# Designing a minibinder for a MerR family regulator

Our target is a MerR family transcriptional regulator from Succinatimonas.

Target sequence: MKIGELSAKTGCPVTRIRFYEQKGVMLKPKRGIGGQREYGDEDLTRLEFIMSCRVNGMKLECVKRFIEYVDKGKGTLWLYDRVNEYLKEVEIKRRQLDLVEDFLTRVKIRLQNELSDNCSKVLKDRFLKELTDSSKQEK

Starting binder: SELEKKLEELMEEKKKIAAMLKKLADDGGDNDDAKEAKKFLRGNMQNVLFNMYLVRLRMRKEKEKKKKQ

Here is the predicted structure of the unmutated complex.
């Protein structure tokens, strides 16, 4: 099938299919008569799997590494070991994201307090302005 | 033939999961039960598509082996 048909069957835009080929996630297709890209059922299934991984939140680099392990085809035990190694790397990245989340949460709390203090200052300034009839300093 | 039978079973399961996902989308629910059901079905779809890819890869390798013989 041609790239337009592959795109229609999967819902993946042609530009995204070409991007996946450029990144090595999709294999380079063989060329047919006239030099056009030609795809088979294996390419269709591979693309559908890649898209399901992306929909489920897997980063493209994660998908690429996993499918490269599968493509090497060294057997079930070898693939099992590679998956376990990748799961350890995923945990490290998750812990790093937890640290980023902790930092951003602390920043958020500090900014909320600053916003609350500014609101309190505005109310105090308005009260003082009502007492002194001087209202032009701060808003 | 054995691999072809497995592939047909997986294609049928893919079809069932796709229909369930479409029904969830058409119902438009965004409560926690609908979100959890969608997550579960998407996980099952990913597994089915992975297994389909493995079967097709094995089928290709068997064809290449026979061709060289």
């Amino acid at each position: 099938m041609k790239i337009g048909e592959l795109s229609a069957k999967t819902g993946c835009p042609v530009t995204r299919i070409r991007f996946y080929e450029q990144k090595g996630v999709m294999l380079k297709p063989k060329r047919g008569i006239g030099g056009q890209r030609e795809y088979g059922d294996e390419d269709l299934t591979r693309l559908e799997f890649i898209m399901s991984c992306r929909v489920n939140g897997m980063k493209l680099e994660c998908v690429k590494r996993f499918i490269e392990y599968v493509d090497k085809g060294k057997g079930t035990l070898w693939l099992y070991d590679r998956v376990n190694e990748y799961l350890k790397e995923v945990e490290i990245k998750r812990r790093q994201l937890d640290l980023v989340e902790d930092f951003l949460t602390r920043v958020k709390i500090r900014l909320q307090n600053e916003l609350s203090d500014n609101c309190s200052k505005v109310l105090k300034d308005r009260f003082l302005k009502e007492l002194t009839d001087s209202s032009k300093q701060e808003k | 033939s054995e691999l072809e039978k497995k592939l047909e079973e997986l294609m049928e399961e893919k079809k069932k999961i796709a229909a369930m996902l479409k029904k969830l989308a058409d119902d438009g629910g965004d409560n926690d039960d609908a979100k959890e059901a969608k997550k579960f079905l998407r996980g099952n779809m990913q597994n089915v598509l992975f297994n389909m890819y493995l079967v097709r890869l094995r089928m290709r390798k068997e064809k290449e082996k026979k061709k060289k013989q």

Every structure and binding effect we discuss is computed rather than measured.

## L57I

We begin with L57I, at a leucine in the binder's second helix that rests against target Val70. The change increases the binder's predicted affinity, so we carry it forward. Ile57 only grazes target Glu42, Val70 and Asp71, but binder Gln46 now presses against target Asn56, and binder Tyr53 against target Glu42. Perhaps the different branching lets the helix settle better.

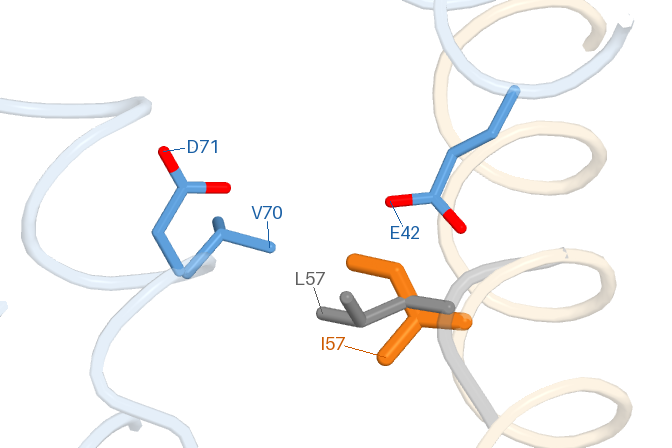
L57I beside target Glu42, Val70 and Asp71, with the old side chain gray, the new one orange and target residues blue. Each close-up shows one of several predicted models, with close polar atoms joined by dashes; the text goes by what most predictions agree on, which may be fewer bonds.

## L49N

L49N replaces a leucine lying against target Glu48 and Phe49. Applied to the best design so far, it is predicted to strongly disfavor binding. No reliable bound structure emerges, but a polar amide is probably a poor substitute for hydrocarbon beside that aromatic ring.

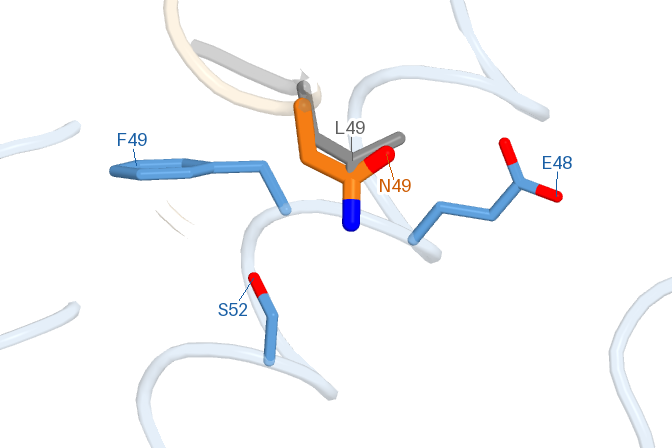
L49N with target Glu48, Phe49 and Ser52.

## R42W

Binder Arg42 leans on target Val55 and makes a backbone hydrogen bond with target Asn56, and R42W puts a bulky ring there. Honestly, this variant looks like a step backward in the predictions. Trp42 touches target Ser52 and Val55 and hydrogen-bonds to Asn56, but binder Gln46 and Tyr53 both lose some packing. The ring may fit at its neighbors' expense.

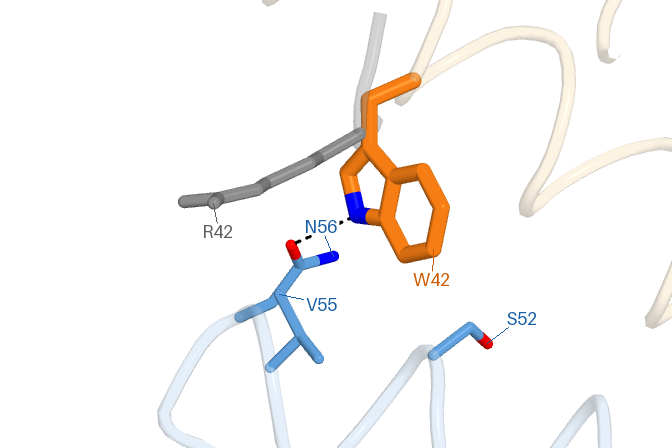
R42W with target Ser52, Val55 and Asn56.

## R42V

R42V swaps the same arginine, the partner of target Val55 and Asn56, for a short, branched side chain. The change sharply decreases predicted affinity. Val42 merely brushes Asn56, and both the Val55 contact and the backbone hydrogen bond disappear. Valine is hydrophobic, but it seems to lack the reach.

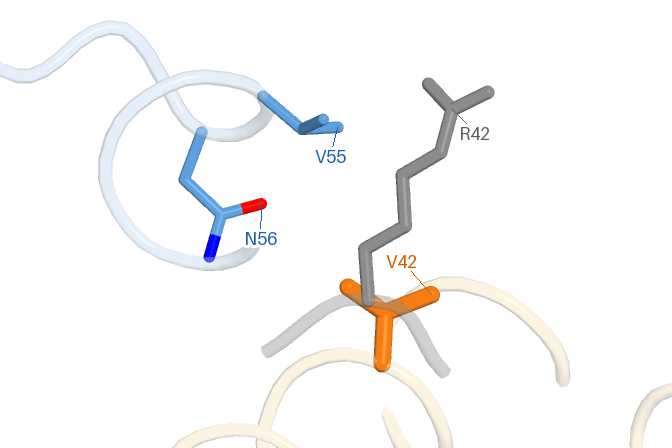
R42V with target Val55 and Asn56.

## R42S

What about something small and polar? R42S puts serine where arginine meets target Val55 and Asn56. Applied to the best design so far, it strongly disfavors modelled binding. Ser42 keeps only a faint contact with Asn56, while binder Gln46 and Tyr53 lose packing. Again, length is the likely problem.

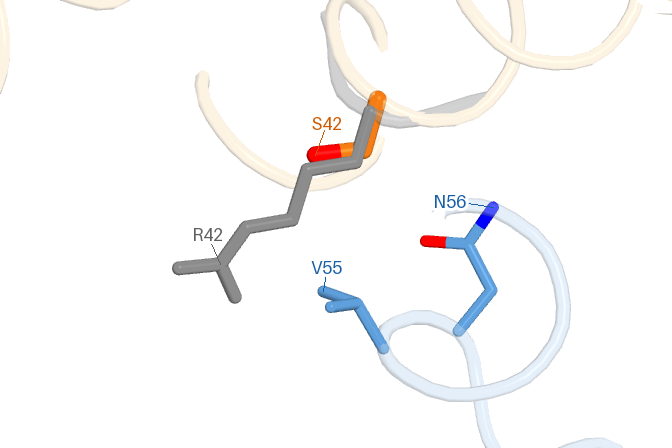
R42S with target Val55 and Asn56.

## Q46M, R56Y and K61Y

Now we make Q46M, R56Y and K61Y together. Binder Gln46 sits against target Ser52, Cys53 and Asn56, with a hydrogen bond to Asn56. Binder Arg56 lies along target Asp41, Glu42 and Thr45, forming a salt bridge to Asp41 and a hydrogen bond to Thr45, and binder Lys61 grazes target Gly73. The variant looks like a big step backward for predicted binding.

Met46 and Tyr56 keep much of the packing but none of those polar bonds, and Tyr61 finds no lasting partner. Binder Phe50 also leaves target Val70. The lost bonds are a plausible cause, though we cannot blame any single edit.

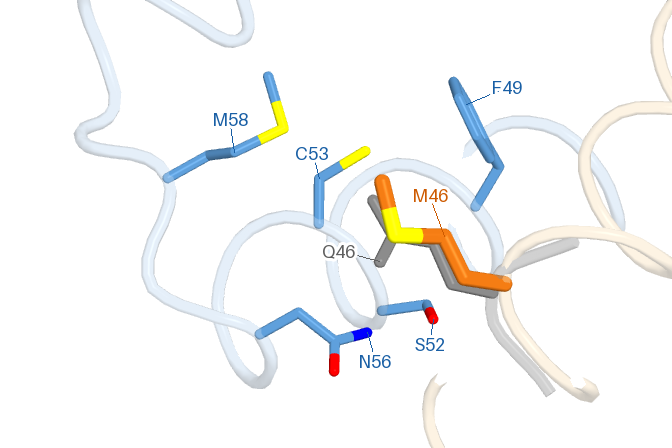
Q46M with target Phe49, Ser52, Cys53, Asn56 and Met58.

## Q46E

Q46E keeps the shape of the glutamine beside target Ser52, Cys53 and Asn56, but makes it negative. The change decreases predicted affinity. Glu46 still hydrogen-bonds to Asn56, yet loses its packing. Binder Arg42 also lets go of target Val55 and Asn56, and binder Leu49 of target Phe49. This uncharged patch may prefer a neutral amide, which costs less to pull out of water.

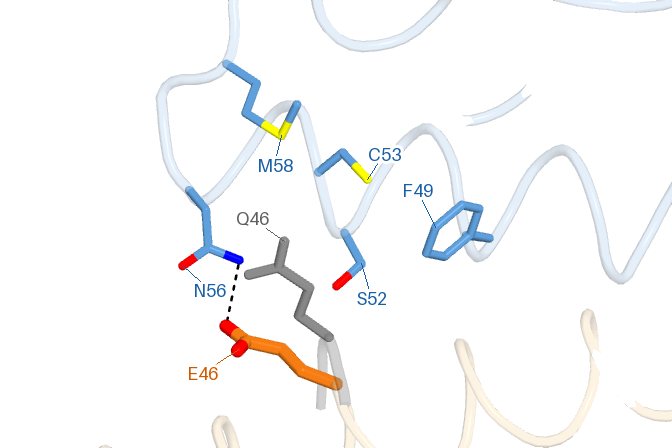
Q46E with target Phe49, Ser52, Cys53, Asn56 and Met58.

## R42A

R42A trades the arginine beside target Val55 and Asn56 for helix-friendly alanine. Applied to the best design so far, it strongly disfavors predicted binding. The binder's placement is uncertain, but the result suggests that favoring a helix cannot make up for missing reach.

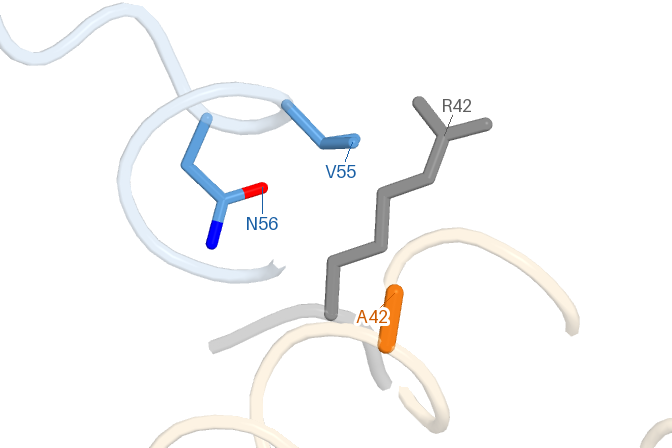
R42A with target Val55 and Asn56.

## R42L

With R42L, leucine takes the arginine's place against target Val55 and Asn56. Honestly, this variant looks like an improvement in the predictions, and the edit joins L57I in the best design so far. Leu42 preserves both the Val55 contact and the backbone hydrogen bond, and binder Tyr53 gains contact with target Thr45. So the positive charge appears dispensable. Leucine plausibly reaches a hydrophobic spot that valine, serine and alanine cannot, without tryptophan's bulk.

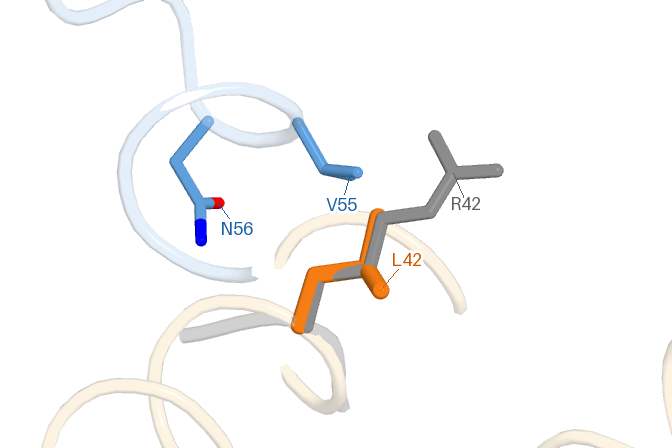
R42L with target Val55 and Asn56.

## L42M, Q46M and L49M

L42M, Q46M and L49M place methionines on successive helical turns, replacing residues that together cover target Glu48, Phe49, Ser52, Cys53, Val55 and Asn56. These changes greatly decrease predicted affinity. We have no dependable complex to inspect. Flexible methionines may define the binding face less well, but their individual effects cannot be separated.

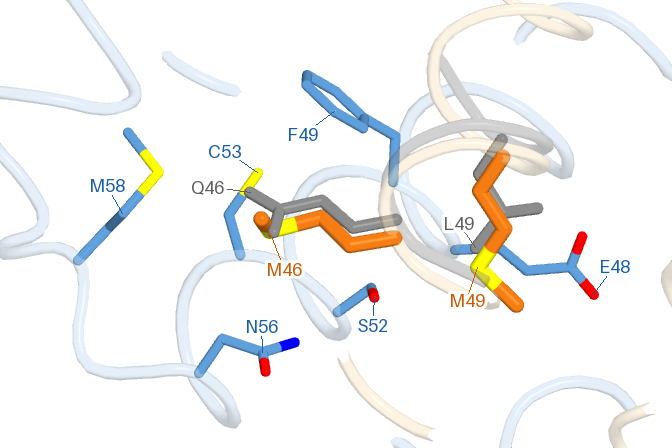
Q46M and L49M with target Glu48, Phe49, Ser52, Cys53, Asn56 and Met58.

## R56S

R56S shortens the arginine that lies along target Asp41, Glu42 and Thr45 and hydrogen-bonds to Thr45. Applied to the best design so far, it heavily disfavors computed binding. The bound arrangement is unclear, but serine presumably offers neither the reach nor the positive charge that suits this acidic patch.

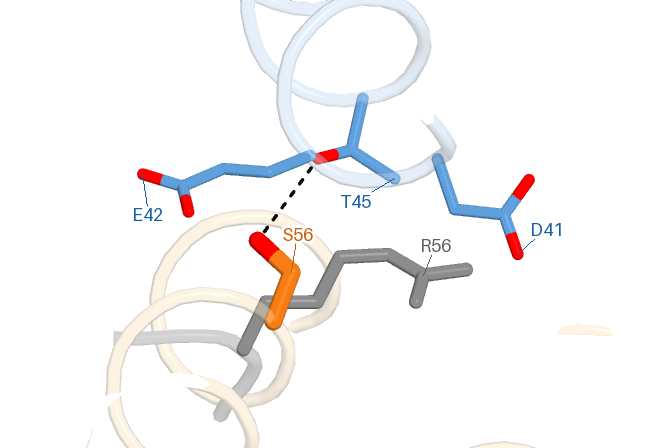
R56S with target Asp41, Glu42 and Thr45.

## L42Q, Q46L and F50V

L42Q and Q46L exchange the leucine at target Val55 with the glutamine at target Ser52, Cys53 and Asn56. Alongside them, F50V replaces a ring nestled among target Phe49, Phe66 and Val70. This variant looks like a major predicted setback, and its position on the target is unresolved. Valine could leave the aromatic cluster underfilled, while the exchange could mismatch polar and hydrophobic partners. Either or both may matter.

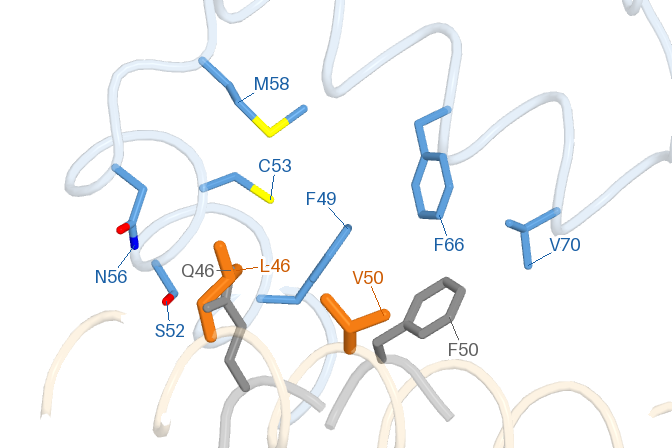
Q46L and F50V with target Phe49, Ser52, Cys53, Asn56, Met58, Phe66 and Val70.

## L54V

L54V alters a leucine that only skims target Val70 and Leu79. The change sharply decreases predicted affinity. Yet Val54 sits more firmly against Val70, and binder Tyr53 and Ile57 gain contacts, although Tyr53 leaves target Thr45. The contacts don't explain such a large loss. Valine's lower preference for helices is one possibility.

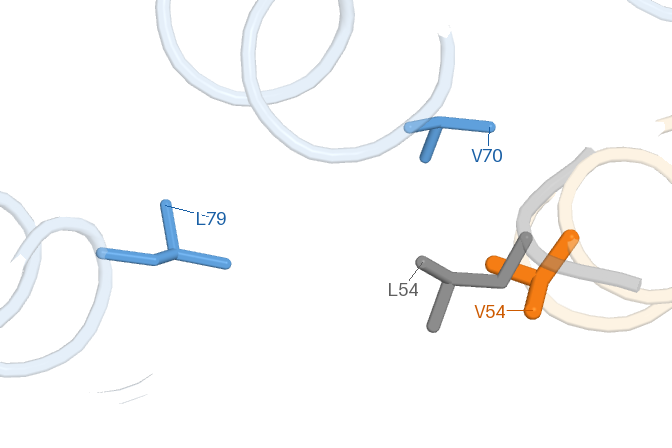
L54V with target Val70 and Leu79.

## L42Q, G43Y and Q46N

L42Q, G43Y and Q46N all surround target Asn56. Binder Leu42 and Gln46 hydrogen-bond to it while packing against the same target helix, and binder Gly43 just brushes it. Applied to the best design so far, the combination strongly disfavors predicted binding. Without a trustworthy structure, we can only suggest that lost hydrophobic contact, crowding by tyrosine or asparagine's shorter reach contributes.

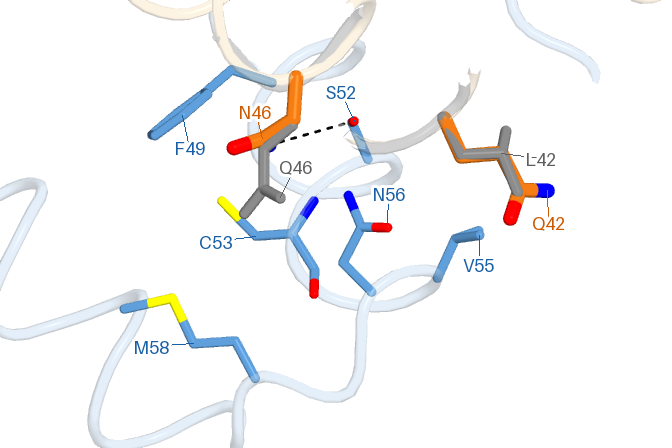
Q46N and L42Q with target Phe49, Ser52, Cys53, Val55, Asn56 and Met58.

## I57M

I57M revisits the isoleucine in light contact with target Glu42, Val70, Asp71 and Gly73. Honestly, it looks like a step backward for modelled binding. Met57 presses against Val70 and Asp71, and binder Arg56 regains its salt bridge to target Asp41. However, binder Gln46 loses packing with target Asn56, and binder Tyr53 with target Thr45. As with leucine here, closer local contact may compromise the fit elsewhere.

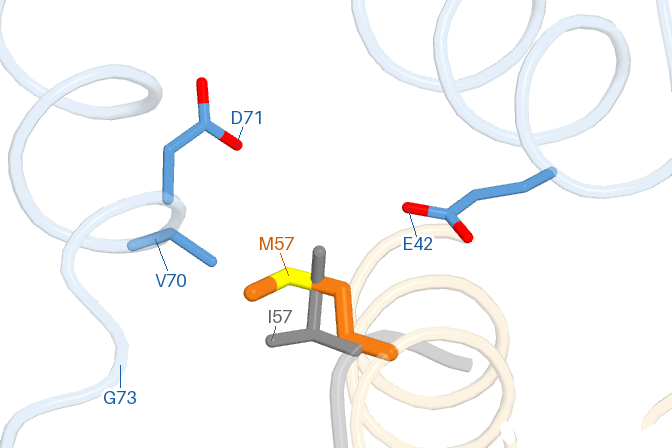
I57M with target Glu42, Val70, Asp71 and Gly73.

## A37E, G43R and V55T

Next come A37E, G43R and V55T. Binder Ala37 and Val55 have no consistent contact with the target, and binder Gly43 only grazes target Asn56. Together the changes increase predicted affinity, and we carry all three forward.

The new side chains touch the target no more than the old ones. Binder Lys61 settles against target Gly73, while binder Gln46 loses its hydrogen bond to Asn56, so the contacts offer little explanation. Replacing glycine may steady the helix, and polar residues may suit exposed sites, but no edit can take the credit alone.

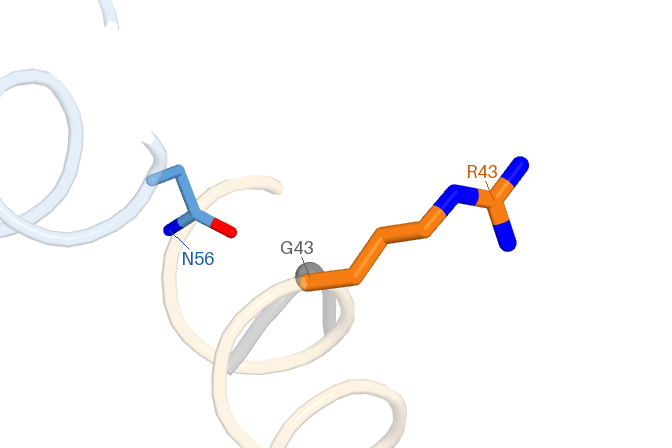
G43R with target Asn56.

## L49A, R56E and K61D

L49A trims the leucine at target Glu48 and Phe49. R56E reverses the charge facing target Asp41 and Thr45, and K61D does the same at target Gly73. Applied to the best design so far, they strongly disfavor predicted binding.

Ala49 retains only Phe49, Asp61 scarcely reaches Gly73, and Glu56 brings a negative charge close to Asp41. Binder Arg60 also ends up near the like-charged target Arg46, which loses its hydrogen bond with binder Tyr53. Repulsion and reduced packing probably both contribute.

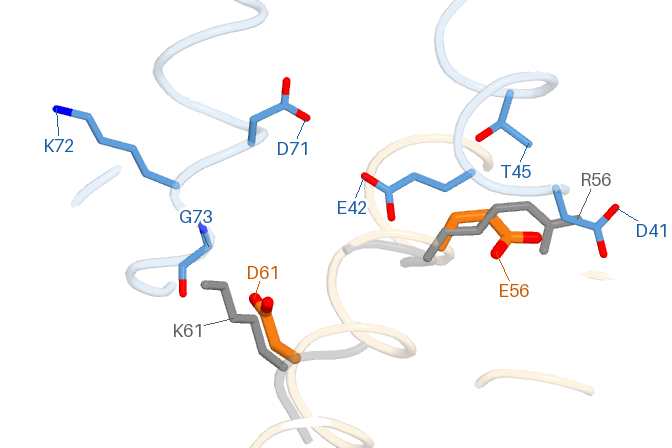
R56E and K61D with target Asp41, Glu42, Thr45, Asp71, Lys72 and Gly73.

## K61H

K61H replaces the lysine resting on Gly73 in a target loop. This variant looks like a step backward in the predictions. His61 keeps that contact, but binder Met52 loses its packing against target Thr45. A small shift of the helix might be responsible, since the local contact gives no explanation.

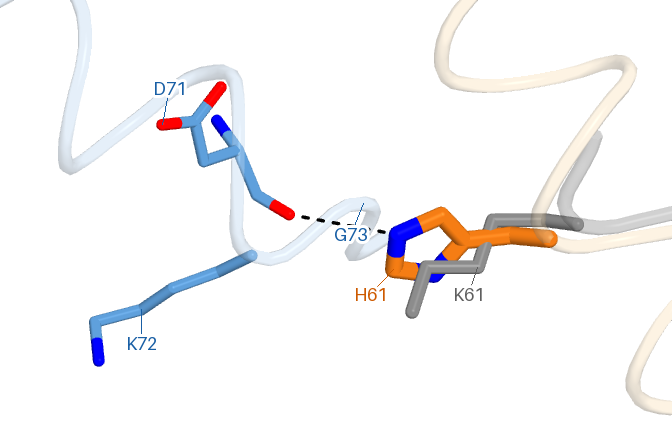
K61H with target Asp71, Lys72 and Gly73.

## L49R

L49R introduces a positive charge where leucine meets target Glu48 and Phe49. The change greatly decreases predicted affinity. Arg49 keeps both contacts and even adds hydrogen bonds to target Ser52 and the backbone of Glu48. Polar bonds return elsewhere too, although binder Tyr53 leaves target Thr45. These contacts don't account for the drop, but partly burying a charge beside Phe49 may cost more than the new bonds repay.

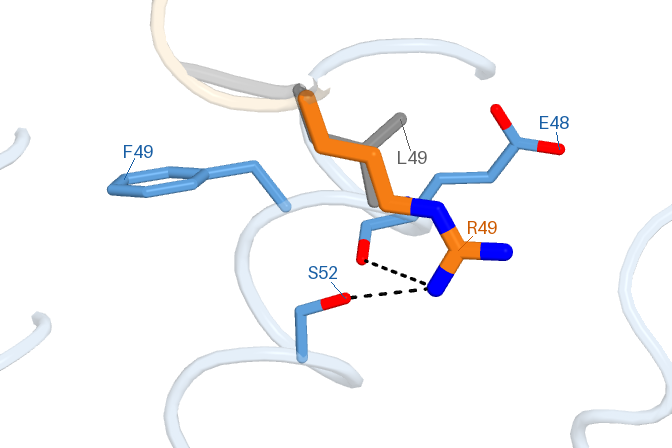
L49R with target Glu48, Phe49 and Ser52.

## A37E, R42L, G43R, V55T and L57I together

Our best design overall carries A37E, R42L, G43R, V55T and L57I. It is predicted to bind far better than the start, and its interface is modelled with confidence.

Final binder: SELEKKLEELMEEKKKIAAMLKKLADDGGDNDDAKEEKKFLLRNMQNVLFNMYLTRIRMRKEKEKKKKQ

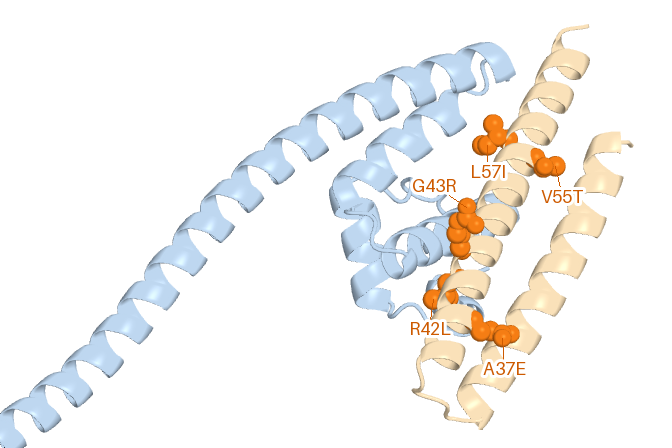
The final complex, with the target pale blue, the binder pale orange and side chains that differ from the start as orange spheres.

So what does this target want? The predictions favor a binder helix with a hydrophobic center: Leu49 against target Glu48 and Phe49, and Phe50 against target Phe49 and Phe66. Binder Tyr53, which we never vary, packs among target Thr45, Arg46, Ile67 and Val70 and hydrogen-bonds to Arg46 and Asp71. Toward one end, they favor leucine at binder position 42 to reach target Val55, and neutral glutamine at 46 against target Ser52, Cys53 and Asn56.

Positive side chains meet the target's acidic residues: binder Arg56 lies by Asp41, Arg60 forms a salt bridge with Glu42, and Lys14, from the first helix, forms one with Glu48. At the edge, binder Arg58 hydrogen-bonds to target Thr76, and the predictions prefer isoleucine at 57, lysine at 61 and leucine at 54.

They disfavor short or very bulky side chains at binder position 42, polar or charged ones at 49, a negative charge at 46, valine at 54 and the loss of arginine at 56. And they caution us against chasing contacts, because several variants gain them and are still predicted to bind worse.